# Designing a minibinder for a nematode RNase H domain

The target was an RNase H domain-containing protein from Onchocercidae.

Target sequence: MQVHVFTDASSVAYSAAVYLRSHRSQGIETLLVFAKSRIAPIKGMTIPRLELLAVLIGVRAARFIIMQLELETTAVALWSDSKCAIHWIQNHSKLLPRFVQNRVEEIREAKFLFRHIPSEHNPVDVATKEIYPRKLGKYELWWYGPSWLKENEFSWPQWE

Starting binder: MTFEEYKKKLFSLLEKLDKGEISYDELVDELDKIFFPNEEKVSPKLYNLMSDVAGFADLLRGVLILSEEQKIRIFKAQVKDFLKNQ

Computed backbone of the complex, before any changes:
């Protein structure tokens, strides 16, 4: 059992989604178990801070779901299209504002694998920007995550 | 707003929830309506309580594998824990 978290933020909204990935007798299956989107606050918030809020929501949601379902997981991966947010999480900087530092400390405590994903593969980015989920690929992307998530890990795309 | 005033509002909302007068989604909206106007007007201790309550209610709203009844049950149990730590 694996847990996969996808997060995104823009000037309009910040969002998180959580998928469970399990090996079944008939193949790898994915299930959307958490989805949340919030309108971005108007004042005092930069896009990198909104990206950290989205990551924090995803971390909290995944930890709650693991606890609630008593999951035994091999890994929890969090996917973001923000290299800035991933950089803040993975690199210790002592000059962070208190808002950023408190959030980063909680995020790091979860000990998730933080990975980059291009926006076109991110289910939260596509869903928040689509008026109609008319294309089959985008419908599947929202409900099941990116198609490669149902493949063996050796077949997953490699991005930088 | 004082701690006792917040508790009174919170328990009033929980009572309405039990009676079916509001839905869980409406509870979350009402908790936000209490929190955001007061977030700069309350003690740090009360701020943390209000933030934890509203934040957890909002988190549960996003959990797709729980029924409304399960969310209500979990939220009420967690509120008791939040209040014990005061």
């Amino acid at each position: 059992m694996q847990v996969h978290v996808f997060t995104d933020a823009s000037s309009v909204a910040y969002s998180a989604a959580v998928y469970l990935r399990s090996h079944r007798s008939q193949g790898i299956e994915t299930l959307l178990v958490f989805a949340k989107s919030r309108i971005a606050p108007i004042k005092g918030m930069t896009i990198p801070r909104l990206e950290l809020l989205a990551v924090l929501i995803g971390v909290r949601a995944a930890r709650f779901i693991i606890m609630q379902l008593e999951l035994e997981t091999t890994a929890v991966a969090l996917w973001s299209d923000s290299k800035c947010a991933i950089h803040w999480i993975q690199n210790h900087s002592k000059l962070l504002p208190r808002f950023v530092q408190n959030r980063v400390e909680e995020i790091r405590e979860a000990k998730f694998l933080f990975r980059h994903i291009p926006s076109e593969h991110n289910p939260v980015d596509v869903a928040t920007k689509e008026i109609y989920p008319r294309k089959l690929g985008k419908y599947e992307l929202w409900w099941y995550g990116p198609s490669w998530l149902k493949e063996n890990e050796f077949s997953w795309p490699q991005w930088e | 707003m004082t701690f006792e005033e917040y508790k009174k509002k919170l328990f009033s909302l929980l009572e309405k929830l039990d009676k079916g007068e509001i839905s869980y989604d409406e509870l979350v909206d009402e908790l936000d309506k209490i929190f955001f106007p007061n977030e700069e007007k309350v003690s740090p201790k009360l701020y943390n309580l209000m933030s934890d309550v509203a934040g957890f209610a909002d988190l549960l709203r996003g959990v797709l594998i729980l029924s409304e009844e399960q969310k209500i049950r979990i939220f009420k149990a967690q509120v008791k824990d939040f209040l014990k730590n005061q």

All structures and binding outcomes here were computed, and none was checked by experiment.

## The end of helix 3 and the following loop

The first mutant was R61D/I65F. Binder Arg61 lay near the target's like-charged Lys36, and binder Ile65 rested against target Val33 and Leu69. The mutant was predicted to bind more tightly and became the template, the design on which further substitutions were made.

In a shifted pose, Asp61 formed a salt bridge with Lys36, while Phe65 kept the old contacts and added target Ile65 and Gln68. Turning repulsion into attraction and covering more nonpolar surface could both have helped.

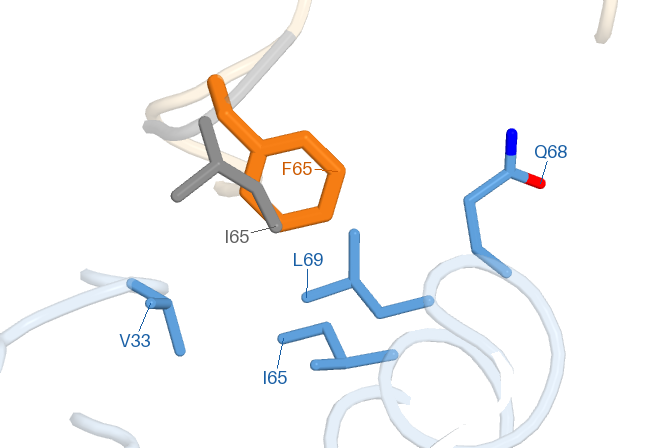
I65F beside target Val33, Ile65, Gln68 and Leu69, with the old side chain in gray, the new one in orange and the target's residues in blue. The close-ups each come from a single predicted structure, whose polar contacts are dashed; the description keeps to bonds found in a majority of the models.

## Helices 2 and 3

In E39V/S51D, the binder gave up Glu39, which touched target Phe99 and paired with Arg103, and Ser51, which hydrogen-bonded to target Arg60. Predicted binding was weaker. Val39 found no stable partner, and Asp51 took over the salt bridge to Arg103. The new pair apparently did not make up for the lost contacts.

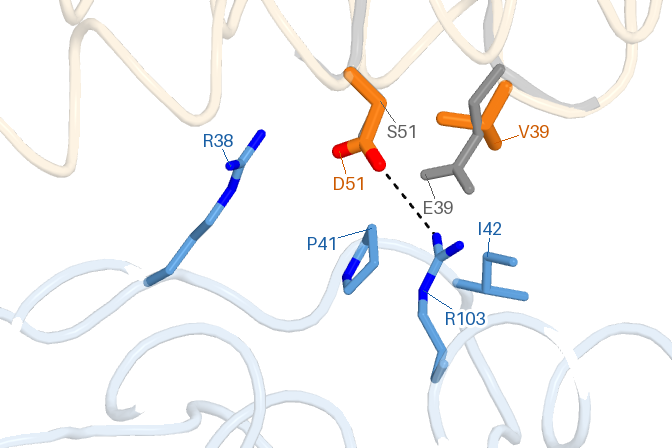
S51D and E39V with target Arg38, Pro41, Ile42 and Arg103, the old binder overlaid on the new pose.

D32N neutralized a helix 2 aspartate that formed a salt bridge with target Arg38. This mutant was predicted to bind better and became the template. Asn32 only grazed target Tyr14, Arg38 and Pro41, but Arg38 gained salt bridges to binder Asp25 and Asp61 and a contact with Val28. Removing one charged partner may have freed the arginine to settle among others.

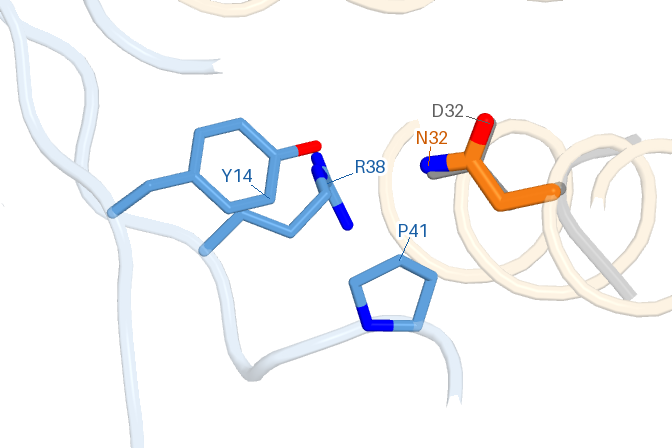
D32N near target Tyr14, Arg38 and Pro41.

V28R/D58K altered two binder residues around that arginine. Val28 lay against it, while Asp58 paired with it, hydrogen-bonded to target Tyr14 and touched Ile57. By the model, this mutant was far less likely to bind. No reliable pose emerged, plausibly because two new positive charges faced the target's Lys36 and Arg38.

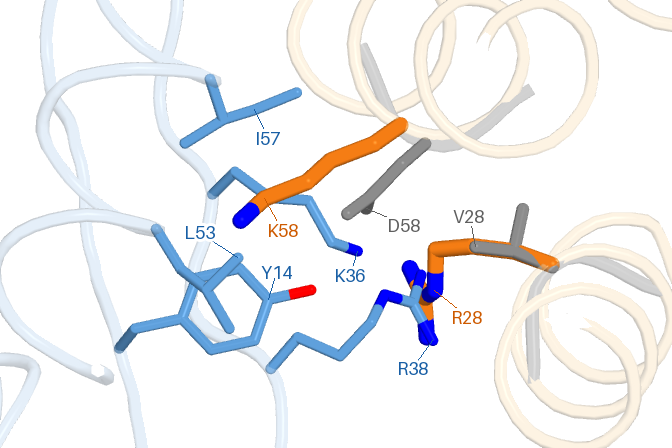
D58K and V28R overlaid on the earlier pose, with target Tyr14, Lys36, Arg38, Leu53 and Ile57.

F36Y added a hydroxyl to binder Phe36, whose ring sat against target Pro41, Ile42 and Leu53. The mutant was predicted to bind worse. Tyr36 left that patch and merely brushed target Tyr14 and Arg38, while binder Asp25, Val28 and Asp29 lost their hold on Arg38. The nonpolar site probably had no good place for a hydroxyl.

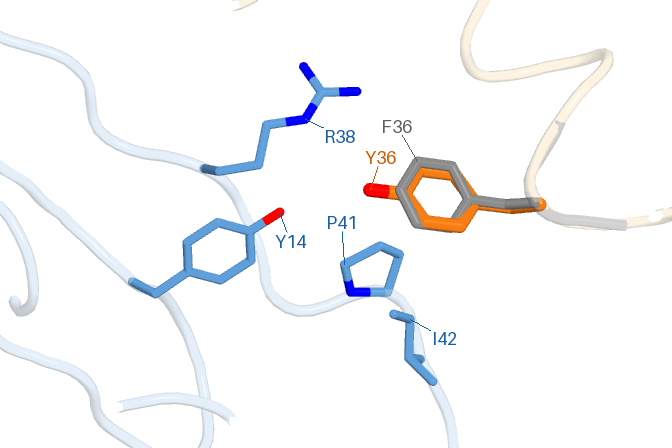
F36Y with target Tyr14, Arg38, Pro41 and Ile42, the old binder overlaid on the new pose.

## Hydrophobic contacts and their neighbors

E40R/L59I replaced binder Glu40, in faint contact with target Arg98 and Phe99, and Leu59, which leaned on target Ile57, Arg60 and Phe64. The model predicted weaker binding. Arg40 made no lasting contact, and Ile59 exchanged Ile57 for Ala61. A positive charge near Arg98 may have been unfavorable, though the two substitutions could not be separated.

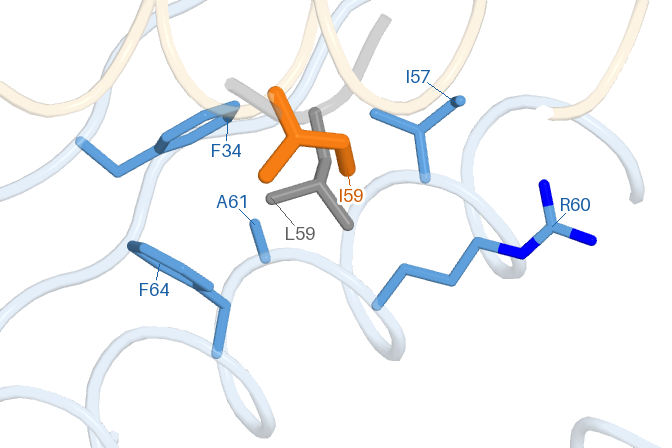
L59I among target Phe34, Ile57, Arg60, Ala61 and Phe64.

N32T/L59Y changed the same leucine along with binder Asn32, which sat lightly against target Tyr14, Arg38 and Pro41. Binding became much less likely by the model, which could not place the binder with confidence. Tyrosine may have been too bulky for the space beside the target helix, although a cost from Thr32 remained possible.

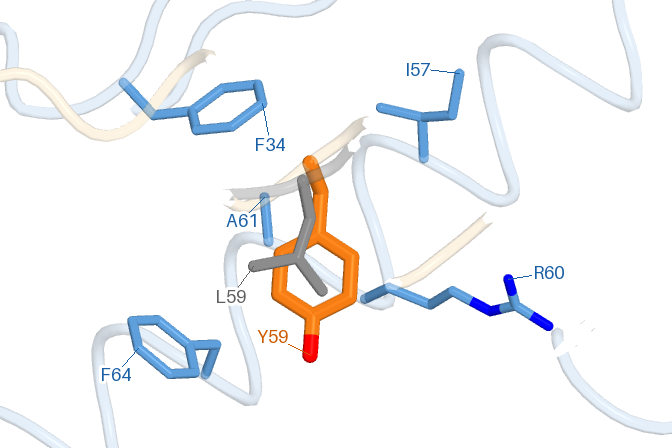
L59Y among target Phe34, Ile57, Arg60, Ala61 and Phe64.

F36L/L66W shrank binder Phe36, on the target's Pro41, Ile42 and Leu53, and enlarged Leu66, on target Phe64. This pair was predicted to bind far more weakly. Leu36 kept the same partners, and Trp66 added target Gln68. However, binder Phe65 lost Gln68, and Asp58 lost Tyr14 and Ile57. The tryptophan may have crowded the loop, or leucine may have filled its patch less well.

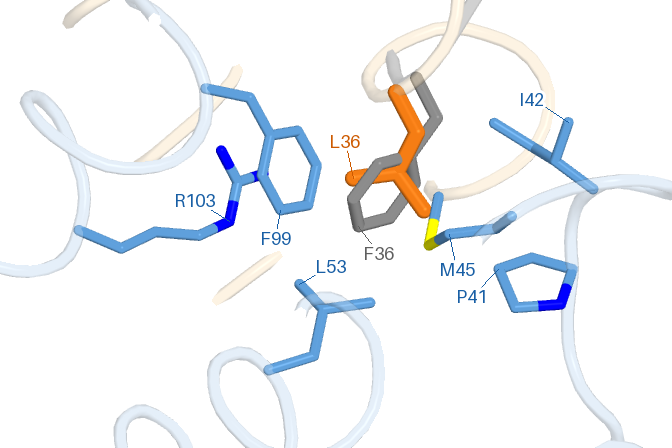
F36L with target Pro41, Ile42, Met45, Leu53, Phe99 and Arg103.

E39Y/L59V removed binder Glu39 from target Phe99 and Arg103, and shortened Leu59 beside target Ile57, Arg60 and Phe64. Predicted binding was about the same, so the template stayed. Tyr39 lay against target Met45 and Phe99, binder Tyr47 hydrogen-bonded to Arg103, and Val59 touched Arg60, Ala61 and Phe64. These contacts may have offset the lost salt bridge.

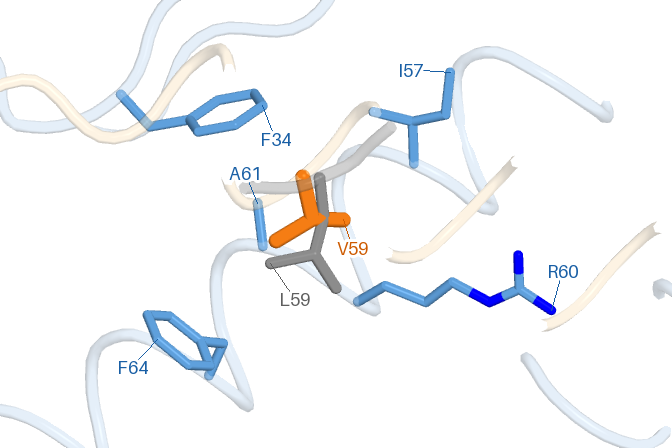
L59V among target Phe34, Ile57, Arg60, Ala61 and Phe64.

## Facing the target's Arg98 to Arg103 helix

E39R/E40D reversed the charge of binder Glu39, the partner of target Phe99 and Arg103, and shortened Glu40, at the fringe of Arg98 and Phe99. The mutant was predicted to bind worse. Neither new residue held a contact, and binder Phe36 slipped off Pro41. An arginine was probably a poor match for this already positive surface.

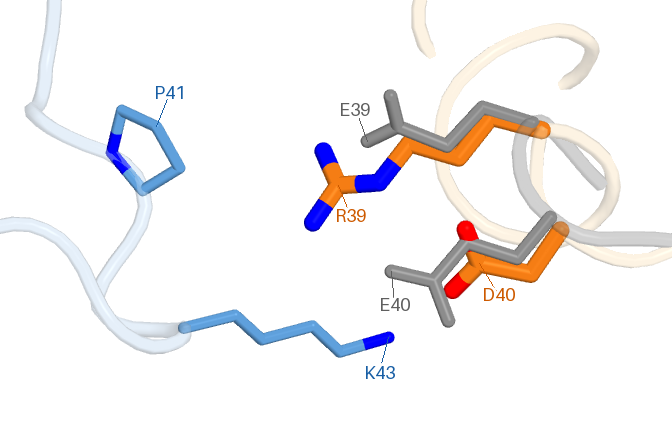
E39R and E40D with target Pro41 and Lys43, the old binder overlaid on the new pose.

Y47D replaced a helix 3 tyrosine that both lay against target Asn102 and hydrogen-bonded to it. By the model, binding became less likely. Asp47 engaged nothing consistently, despite the arginines on this target helix. The short side chain presumably lacked the reach and surface of the ring.

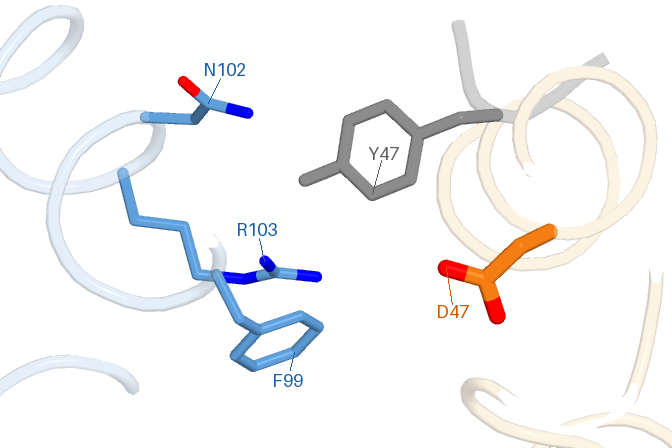
Y47D near target Phe99, Asn102 and Arg103.

## Across the binding face

D25S/F65I changed binder Asp25, paired with target Lys36 and Arg38, and Phe65, which covered target Val33, Ile65, Gln68 and Leu69. Predicted binding weakened greatly. Ser25 lost both salt bridges, and the restored isoleucine reached only Leu69. This was consistent with a benefit from the aromatic ring, but the lost charge could also have contributed.

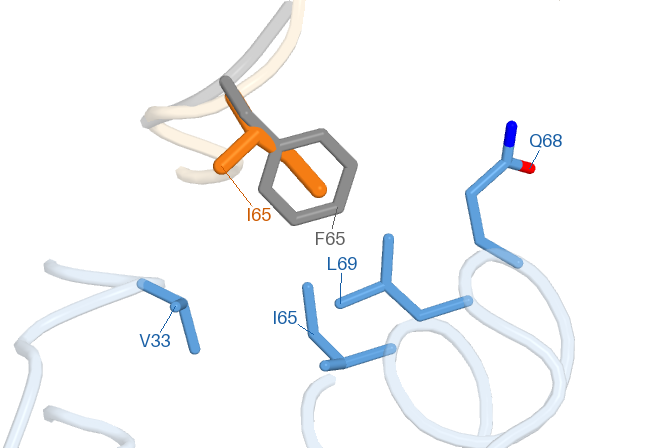
F65I beside target Val33, Ile65, Gln68 and Leu69.

Y47L/D58E substituted binder Tyr47, on target Asn102, and Asp58, which contacted target Tyr14, Arg38 and Ile57. The mutant was predicted to bind much worse. Leu47 had no steady partner. Glu58 kept the bridge to Arg38 and touched Lys36, but lost Tyr14 and Ile57, and binder Asp25 and Asp29 parted from Arg38. Side-chain length may therefore have mattered as well as charge.

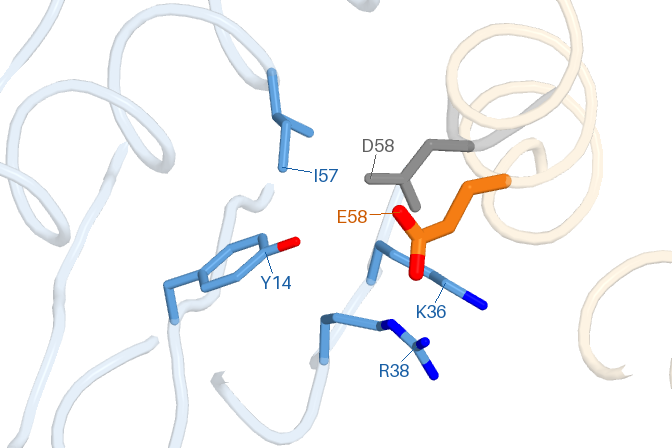
D58E with target Tyr14, Lys36, Arg38 and Ile57.

L60A/F65Y trimmed binder Leu60, which rested on target Phe64, and added a hydroxyl to Phe65, on target Val33, Ile65, Gln68 and Leu69. The model made it far less likely to bind. Ala60 and binder Phe56 both lost Phe64, while Tyr65 hydrogen-bonded to Gln68 but lost target Ile65. The new polar contacts probably could not repay the loss of hydrophobic packing.

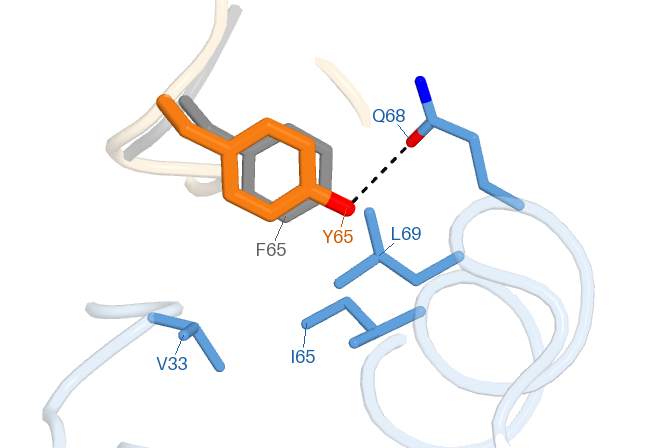
F65Y beside target Val33, Ile65, Gln68 and Leu69.

E39Y/F56K replaced binder Glu39, on target Phe99 and Arg103, and Phe56, another neighbor of target Phe64. Much weaker binding was predicted. This time Tyr39 found no stable contact, and Lys56 scarcely reached Phe64. Because E39Y had been tolerated alongside L59V, the charged lysine on a hydrophobic patch was the likelier cause.

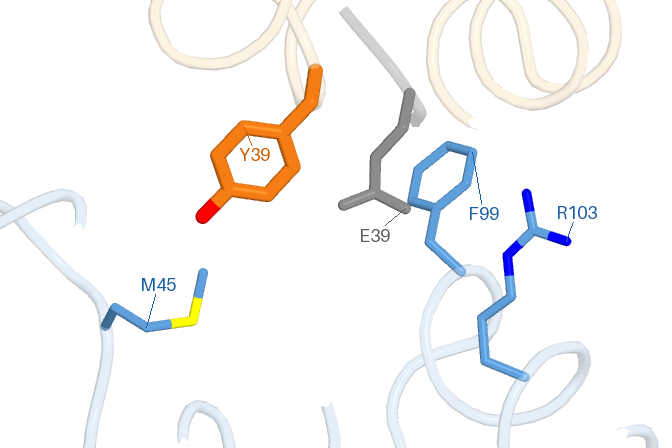
E39Y near target Met45, Phe99 and Arg103.

P44N/L59V changed two helix 3 residues: Pro44, which had no regular target contact, and Leu59, against target Ile57, Arg60 and Phe64. This mutant was predicted to bind more tightly and became the template.

Asn44 and the backbone of binder Val42 both hydrogen-bonded to target Arg98, and Val59 again touched Arg60, Ala61 and Phe64. Meanwhile, binder Asp25 and Val28 lost Arg38, and Asp58 lost Tyr14. The bonds to Arg98 offered a plausible explanation for the gain, though neither substitution was tested alone.

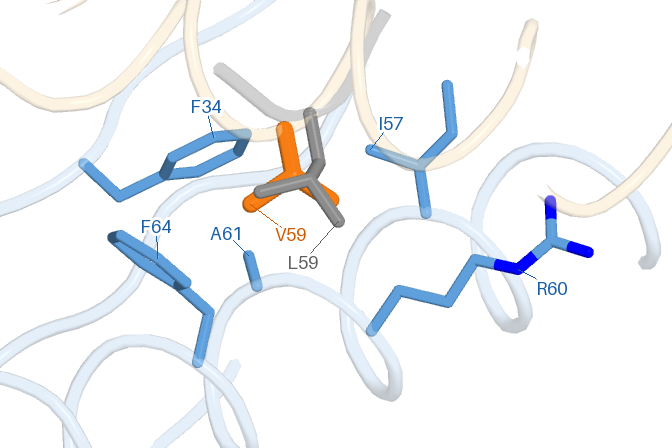
L59V among target Phe34, Ile57, Arg60, Ala61 and Phe64.

## What the target wants from a binder

The best design carried D32N/P44N/L59V/R61D/I65F. It had a confidently modelled interface and was predicted to bind far better than the starting binder.

Final binder: MTFEEYKKKLFSLLEKLDKGEISYDELVDELNKIFFPNEEKVSNKLYNLMSDVAGFADVLDGVLFLSEEQKIRIFKAQVKDFLKNQ

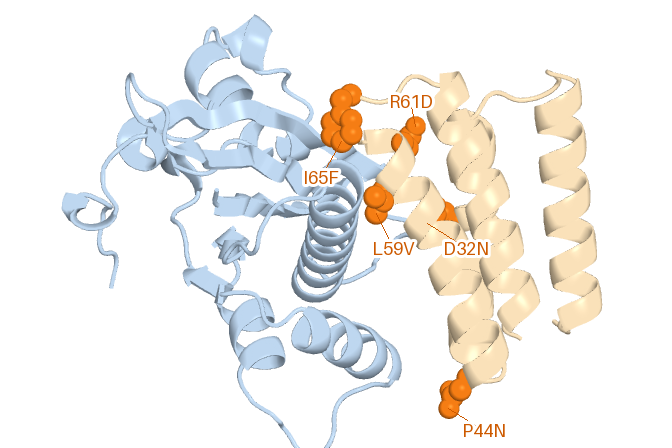
The final complex, with the target in pale blue, the binder in pale orange and the side chains that differ from the start as orange spheres.

The predictions favored nonpolar side chains on the target's hydrophobic patches. Binder Phe56, Val59, Leu60, Val63 and Leu66 surrounded target Phe64, while Phe36 covered Pro41, Ile42 and Leu53. Binder Phe65 spanned target Val33, Ile65, Gln68 and Leu69. Beside it, the backbones of Gly62 and Leu64 hydrogen-bonded to the target strand at Ala35 and Val33, although those binder positions were never varied.

Opposite target Lys36 and Arg38, the predictions favored aspartates at binder positions 29, 58 and 61, but neutral asparagine at 32. Along the target helix from Arg98 to Arg103, they favored polar partners: Asn44 for Arg98, Tyr47 for Asn102 and Glu39 for Arg103, the last being replaceable in one context.

The clearest substitutions to avoid, each tested alone, were F36Y and Y47D. Evidence from paired substitutions also argued against positive charges facing the basic patches, a longer acid at 58, large aromatics at 59 or 66, and small or charged residues at 60 and 56, respectively, where the binder covered target Phe64.